Designing a minibinder against a bacterial Tim44/TimA family putative adaptor protein

Our target is a bacterial putative adaptor protein of the Tim44/TimA family, with this sequence: TFEPEKFLDGSKMAYEMIVMSFADGDRKTLKSLLSREVFDGFVSAIADRESRGEKVQSSFVGINKAEIIGAEMKGNESHVTVRIISELISATLDKDDAVIDGDKEAVVEVKDVWTFARDTKSRDPNWKLVATEAED

The minibinder starts out as: SRSAERIREGLEKLSRGDLTAEEGRELFRVLRRMYRAFARSKDGDPEELERLRQQMIEIIAKFMA

In silico complex, binder last:
């Protein structure tokens, strides 16, 4: 039986792991948690960043809110959409260590709408991130 | 140390399926900090990094099951 509170706890853990792995360029971790399509996009963005000699310094402060805002079946896949409001410290530095985006100390609020999916007929219990959307 | 014993106990509970939500969140937080520290170290052991990654994924999977 689906347990919404437990699902949200897991989705918050996944969210933190994904956000920090993207900042750190940790492709192995991203591959475990993302669908192929989302993974390809994330890896492409990491590769572009690396080609410019840029790096991201990030700290995960916390999650202010997480709520399920939708659920549907698409064929044999369960899709659950979660709205997450988090707080991060994040700065992008260029090859000369100058800050070109963000701030090394400022806490910013980030709003995301993420969809996780799982094949209901698979014995693989792992949900994967299949869609992302930022909210303003 | 007592910290290492708590981590070991948490991992045993994870394998048995006995973790409460609070215990799971705390274990996840500890494992994530260890993982990130080892991943940033030039002396980090690839086998230990993989183990930590799988443990974190297992926690997520059990919560989202």
């Amino acid at each position: 039986t689906f347990e919404p509170e437990k699902f949200l706890d897991g989705s918050k853990m996944a969210y933190e792991m994904i956000v920090m792995s993207f900042a750190d360029g940790d492709r192995k971790t991203l591959k475990s948690l993302l669908s192929r399509e989302v993974f390809d996009g994330f890896v492409s963005a990491i590769a572009d960043r690396e080609s410019r000699g840029e790096k991201v310094q990030s700290s995960f402060v916390g999650i202010n809110k997480a709520e399920i805002i939708g659920a549907e079946m698409k064929g044999n896949e369960s899709h659950v959409t979660v709205r997450i409001i988090s707080e991060l410290i994040s700065a992008t530095l260029d090859k000369d260590d100058a800050v070109i985006d963000g701030d090394k100390e400022a806490v910013v609020e980030v709003k995301d709408v993420w969809t996780f999916a799982r094949d209901t007929k698979s014995r693989d219990p792992n949900w994967k991130l299949v869609a992302t959307e930022a909210e303003d | 140390s007592r910290s290492a014993e708590r981590i070991r106990e948490g991992l045993e509970k994870l394998s048995r399926g006995d973790l409460t939500a609070e215990e799971g969140r705390e274990l996840f937080r500890v494992l994530r900090r260890m993982y990130r520290a080892f991943a940033r170290s030039k002396d980090g052991d690839p086998e230990e990094l993989e183990r930590l990654r799988q443990q974190m994924i297992e926690i997520i999977a059990k919560f989202m099951a």

Every structure and binding outcome here is a prediction, with no laboratory measurement of affinity behind it.

We begin with M56F + I57M in the binder's third helix, and get a large predicted loss. Phe56 keeps the old contact with the target's Met17 and adds Thr29, while Met57 stays against the target's Ser32 and reaches Leu33. The contacts don't explain the loss, but notice that touching more need not mean fitting better. We keep the starting design.

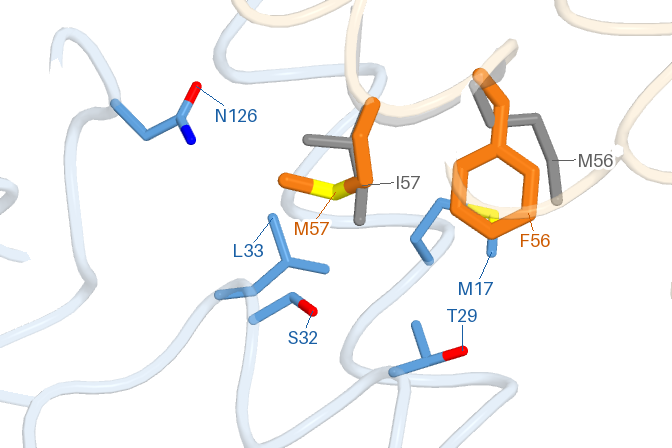
M56F + I57M near target Met17, Thr29, Ser32 and Leu33, with old side chains gray, new ones orange and target residues blue. The close-ups each come from a single predicted structure, whose polar contacts are dashed; a bond that most other predictions lack is treated as absent in the text.

I59L + M64P is predicted to impair binding severely, and the model cannot place this mutant reliably. Before, Ile59 touches the target's Met13, and Met64 nestles among target Phe7, Gly10, Ser11, Phe116 and Trp127, with a backbone hydrogen bond to that tryptophan. Proline lacks methionine's reach and disrupts helices, so it is the likelier culprit.

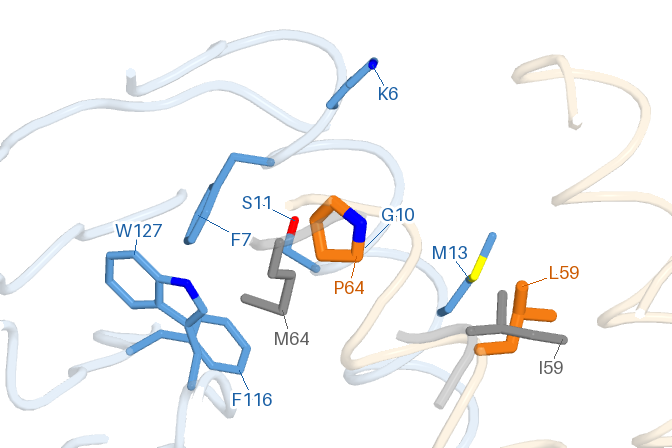
M64P + I59L with target Phe7, Gly10, Ser11, Met13, Phe116 and Trp127.

With R53K + I60L, the binder is far less likely to bind, by the model. Lys53 leaves the target's Lys28 and Thr29 for a salt bridge with Asp26, and the binder's Tyr35 loses its hydrogen bonds to target Asp26 and Thr29. Leu60 keeps isoleucine's contacts with target Met13 and Ala14, adding Met17 and Leu33. Either the rearranged polar patch or leucine's different branching could be responsible.

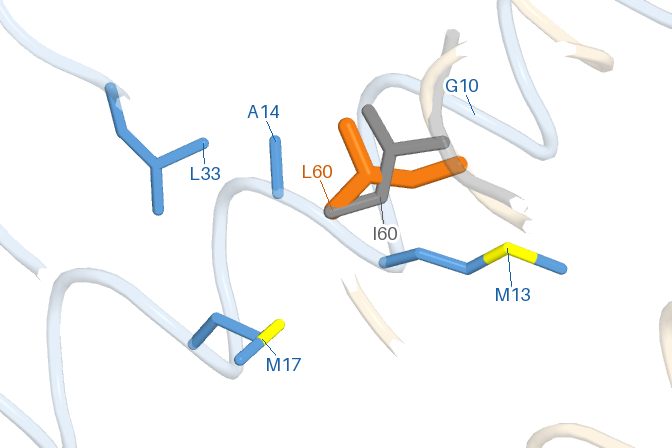
I60L with target Gly10, Met13, Ala14, Met17 and Leu33.

Over in the second helix, F28V + R32Q leaves predicted binding about the same. The smaller Val28 still touches the target's Met13 but no longer Met17. Gln32 gives up arginine's salt bridge with target Glu16 and lies against Met20. So neither the ring nor that bridge seems indispensable here, but without a gain we stay with the starting design.

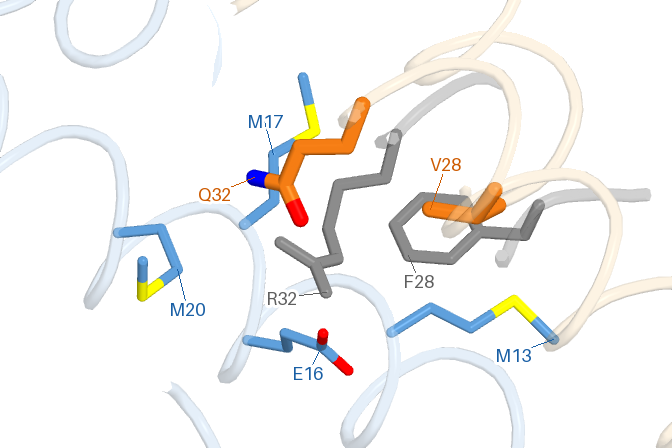
R32Q + F28V with target Met13, Glu16, Met17 and Met20.

F28D + I60L brings a large predicted loss. Asp28 loses the target's Met17 and puts a negative charge near its Glu16, whose salt bridge with the binder's Arg32 disappears. Leu60 touches target Gly10 as well as Met13 and Ala14. An acid plausibly suits this oily, acid-flanked surface poorly, though Leu60 has now appeared in two losses and may share the blame.

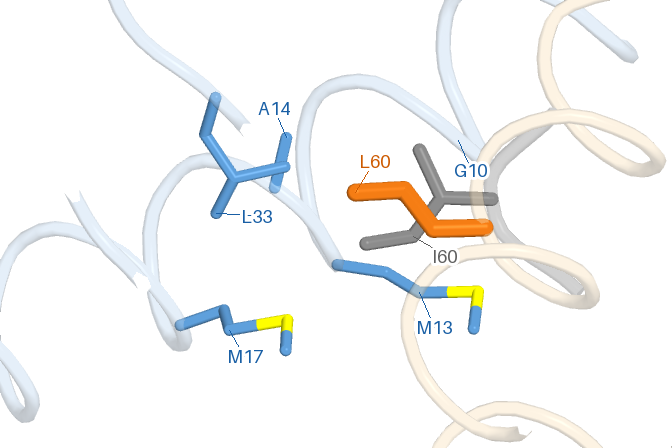
I60L with target Gly10, Met13, Ala14, Met17 and Leu33.

Y35F + I60D is predicted to diminish binding sharply, and no dependable bound structure emerges. Phe35 lacks the hydroxyl with which tyrosine bonds to the target's Asp26 and Thr29. Asp60 brings a charge to where isoleucine lies against target Met13 and Ala14. Burying a charge without a partner is generally costly, which may be the larger problem.

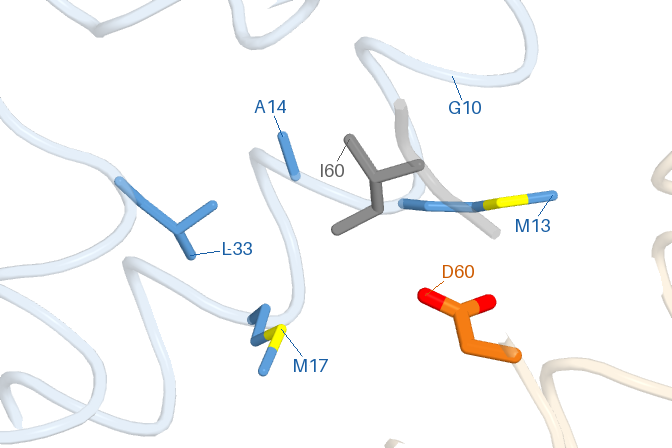
I60D, with the mutant laid onto the earlier design's pose, near target Met13, Ala14, Met17 and Leu33.

For G24L + M64K, the predicted outcome is essentially unchanged. Gly24 only grazes the target's Met13, and Leu24 finds no lasting partner. Lys64 loses target Phe116 but keeps methionine's other contacts, including the backbone bond to Trp127, and adds a hydrogen bond to Ser11. Lysine's long carbon stem can apparently stand in for methionine. We don't carry it forward.

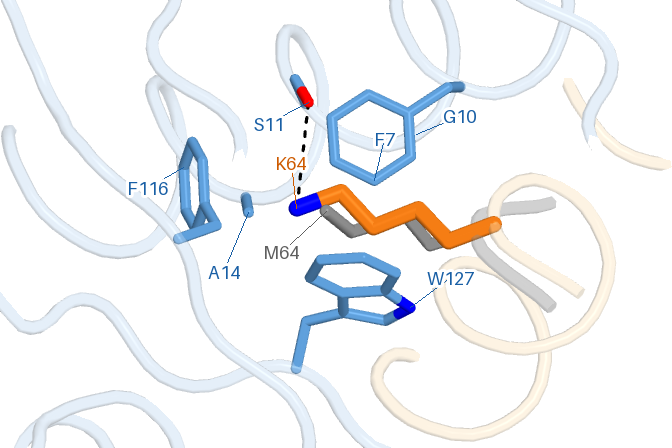
M64K with target Phe7, Gly10, Ser11, Phe116 and Trp127.

I59L + I60M also makes little difference to predicted binding. Leu59 touches the target's Met13 as isoleucine does, which strengthens our suspicion of proline in the earlier pairing. Met60 retains target Met13 and Ala14 and extends to Met17 and Leu33. Leucine reaches those same residues in a losing mutant, so perhaps methionine's flexibility helps it fit. The starting design remains the best design so far.

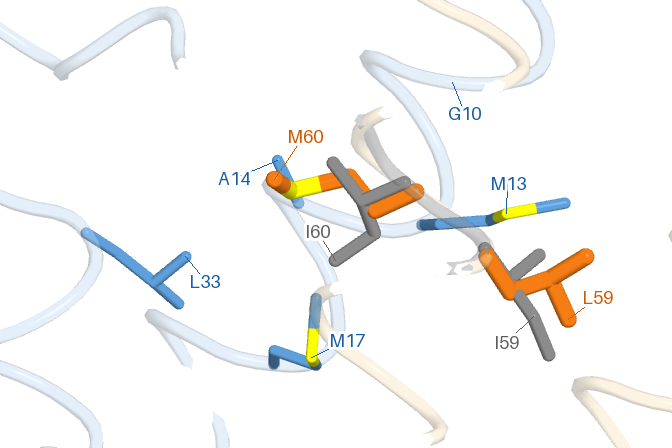
I60M + I59L with target Met13, Ala14, Met17 and Leu33.

The model makes F28A + F63Y much less likely to bind. Ala28 loses its hold on the target's Met13 and Met17. Phe63 spreads over target Lys6, Asp9, Gly10 and Met13, whereas Tyr63 keeps only Met13. Alanine may be too short where valine suffices, and the added hydroxyl may displace the ring, but we can't separate the effects.

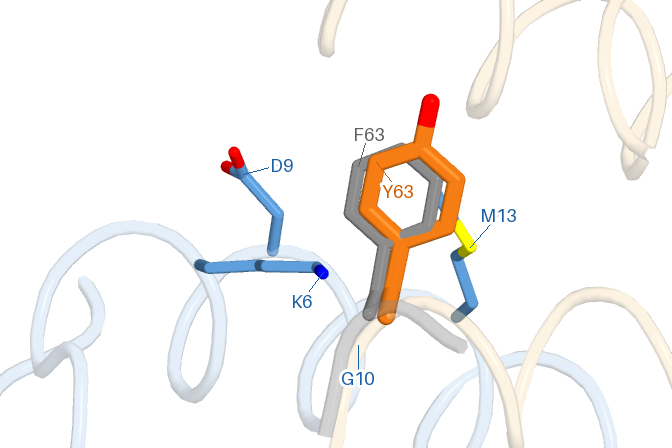
F63Y with target Lys6, Asp9, Gly10 and Met13.

R40K + R53V is predicted to improve binding. Lys40 drops arginine's salt bridge with the target's Asp24. Val53 rests against target Thr29, giving up the hydrogen bond there and the contact with Lys28. Meanwhile the binder's Arg25 shifts from target Asp9 toward Glu16. Removing a positive charge beside the target's Lys28 might help, though the lost contacts alone don't explain a gain. This becomes the best design so far, and we build on it.

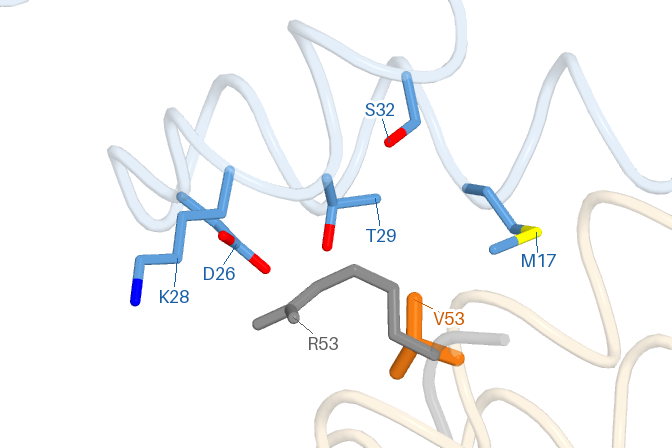
R53V with target Asp26, Lys28, Thr29 and Ser32.

On that background, E50Q + A65T gives a predicted loss. Glu50 has a salt bridge with the target's Lys28, and neutral Gln50 holds no stable contact. At the binder's tail, Ala65 brushes target Phe2 and Trp127, while Thr65 merely brushes Thr1. The missing charge pair is a plausible cause, and both changes are set aside.

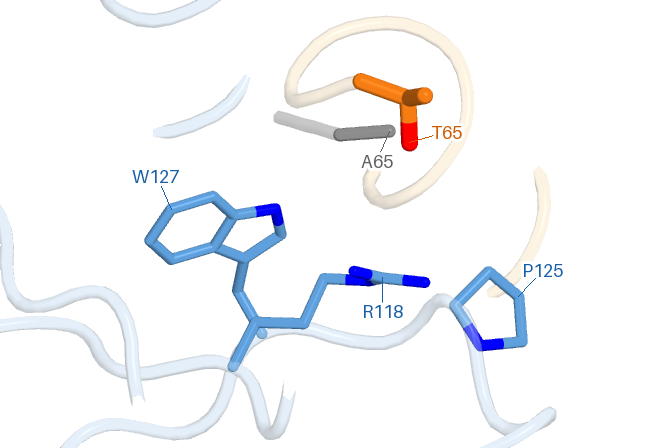
A65T with target Arg118, Pro125 and Trp127.

E50D + F63D is predicted to impair binding heavily. Asp50 preserves the salt bridge with the target's Lys28. Asp63, however, touches only target Lys6, abandoning the ring's contacts with Asp9, Gly10 and Met13. That points toward position 63: glycine leaves an open patch on the target's helix, which a flat ring can cover and a short acid probably cannot.

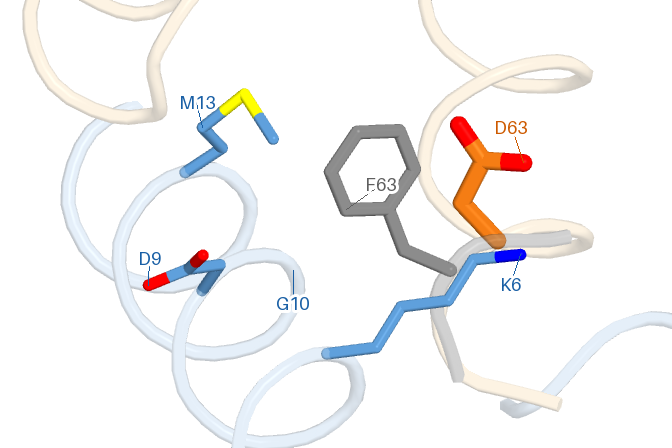
F63D with target Lys6, Asp9, Gly10 and Met13.

I59V + A65N yields a predicted gain. By now position 59 has no persistent target contact, with either isoleucine or valine. But where alanine makes only glancing contact, Asn65 forms hydrogen bonds to the target's Trp127 and the backbone of Pro125. Fastening the tail to this loop is the likely benefit, although valine could contribute indirectly. We adopt both changes, giving a new best design so far.

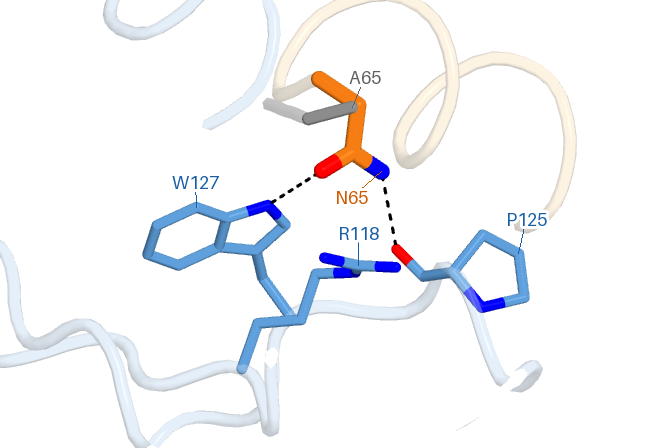
A65N with target Arg118, Pro125 and Trp127.

Against that design, R29H + N65L is far less likely to bind, by the model. Arg29 forms a salt bridge with the target's Glu16, which the shorter, mostly neutral His29 hardly reaches. Leu65 has no polar side chain, and the tail's bonds to target Pro125 and Trp127 vanish. The binder's Arg25 also leaves Glu16, so both ends of the interface appear to suffer.

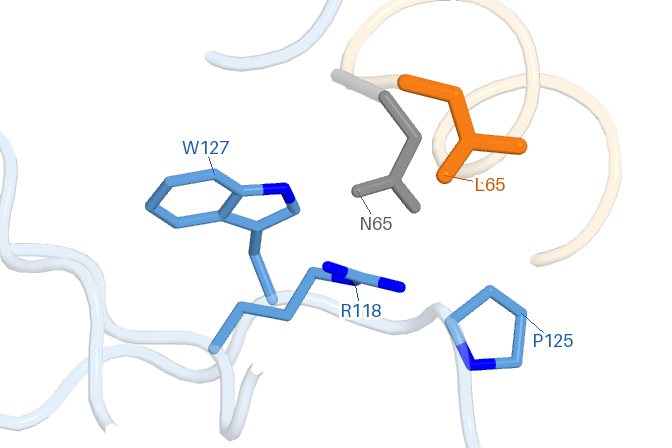
N65L with target Arg118, Pro125 and Trp127.

R25F + N65Q is predicted to diminish binding. Phe25 lies along the target's Asp9, Lys12 and Met13, but forfeits arginine's salt bridge with Glu16, even as the binder's Arg32 picks one up. Gln65 carries the same amide as asparagine, yet it only skims the target's first residues and misses the loop. One extra carbon may put that amide out of position.

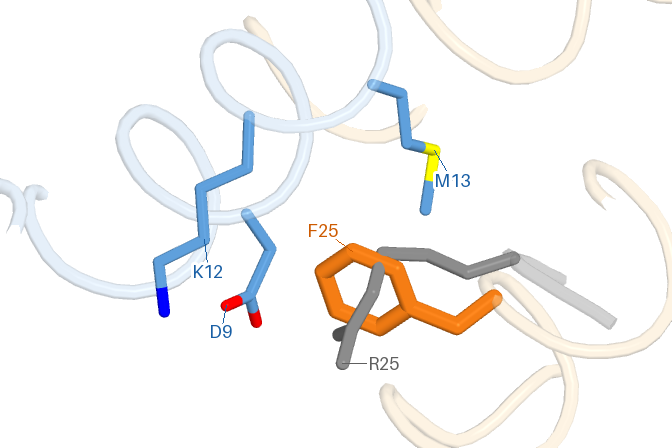
R25F, with the old binder laid onto the new pose, near target Asp9, Lys12 and Met13.

With V53R + A61N, we get a predicted loss. Arg53 recovers its original contacts with the target's Lys28 and Thr29, hydrogen bond included. Asn61 keeps alanine's contact with target Asn126, loses Pro125 and bonds to the backbone of Trp127. The added hydrogen bonds bring no net benefit. That fits a preference for valine at 53, though the accompanying change prevents a clean test.

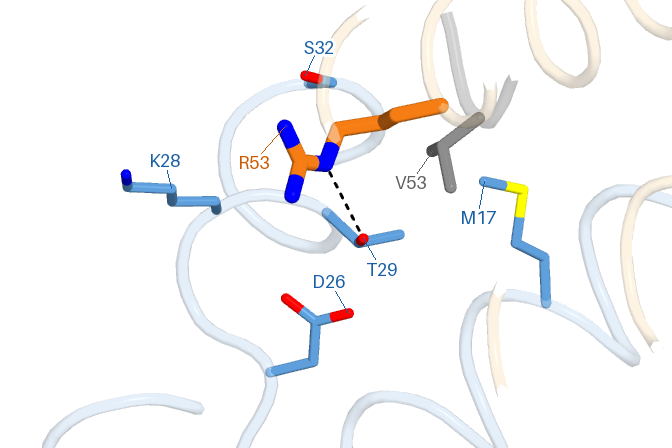
V53R with target Asp26, Lys28, Thr29 and Ser32.

L14F + R29Q produces a large predicted loss. Leu14, in the binder's first helix, only grazes the target's Met13, and Phe14 makes no consistent contact. Gln29 loses the salt bridge with target Glu16, and the binder's Arg25 loses its own as well. Both replacements of Arg29 show this pattern, suggesting that its charge matters, although the bulkier Phe14 might also disturb the binder's fold.

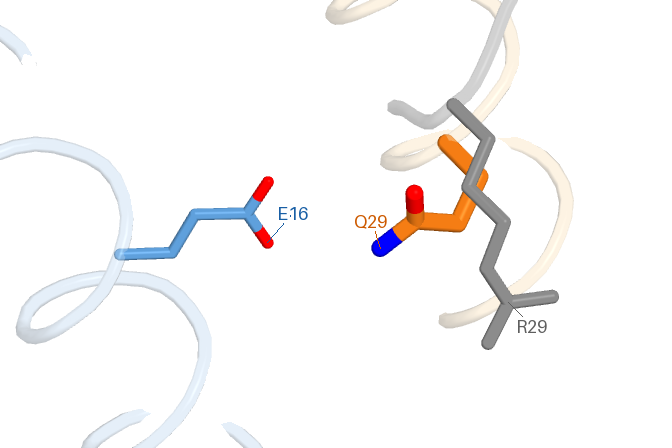
R29Q, with the old binder laid onto the new pose, near target Glu16.

The best design overall therefore carries R40K + R53V + I59V + A65N. It is predicted to improve binding over the start, and the model is confident of its interface. Its sequence is: SRSAERIREGLEKLSRGDLTAEEGRELFRVLRRMYRAFAKSKDGDPEELERLVQQMIEVIAKFMN

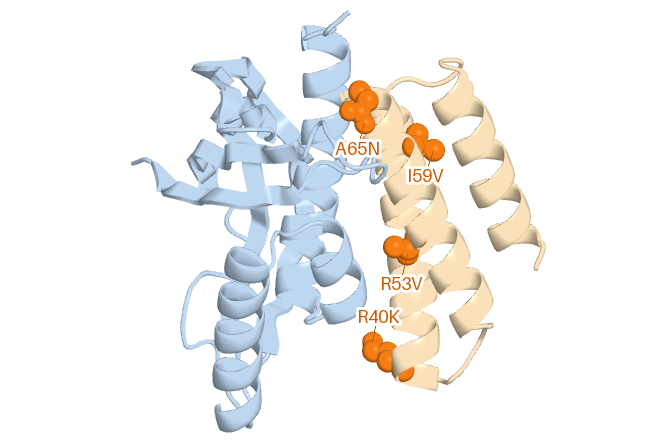
The whole final complex, with the target pale blue, the binder pale orange and side chains that differ from the start as orange spheres.

So what does this target want? Every mutant carries two changes, so we are reading patterns. The predictions favor a hydrophobic face against the target's Gly10, Met13, Ala14, Met17 and Met20, supplied by the binder's Phe28, Met56, Ile60 and Phe63. Valine at 28 and methionine at 60 appear tolerable, while 63 does best as phenylalanine. Position 64 seems to need a long side chain, methionine or lysine, to reach the target's Phe7 and Trp127.

Around that core, the predictions favor complementary charges: binder Arg25 and Arg29 toward target Glu16, Arg32 and Arg36 toward Asp24, and Glu50 toward Lys28. They also favor a compact valine at binder position 53 against target Thr29, and asparagine at 65, apparently the right length to bond with the target's Pro125 and Trp127.

What they disfavor, in the pairings tried, is an acid at binder position 28, 60 or 63, alanine at 28, leucine at 60, tyrosine at 63, proline at 64, extra bulk at 56 with methionine at 57, and removing the charge at 29 or 50. Above all, they favor the right shape and charge in each place over simply adding contacts.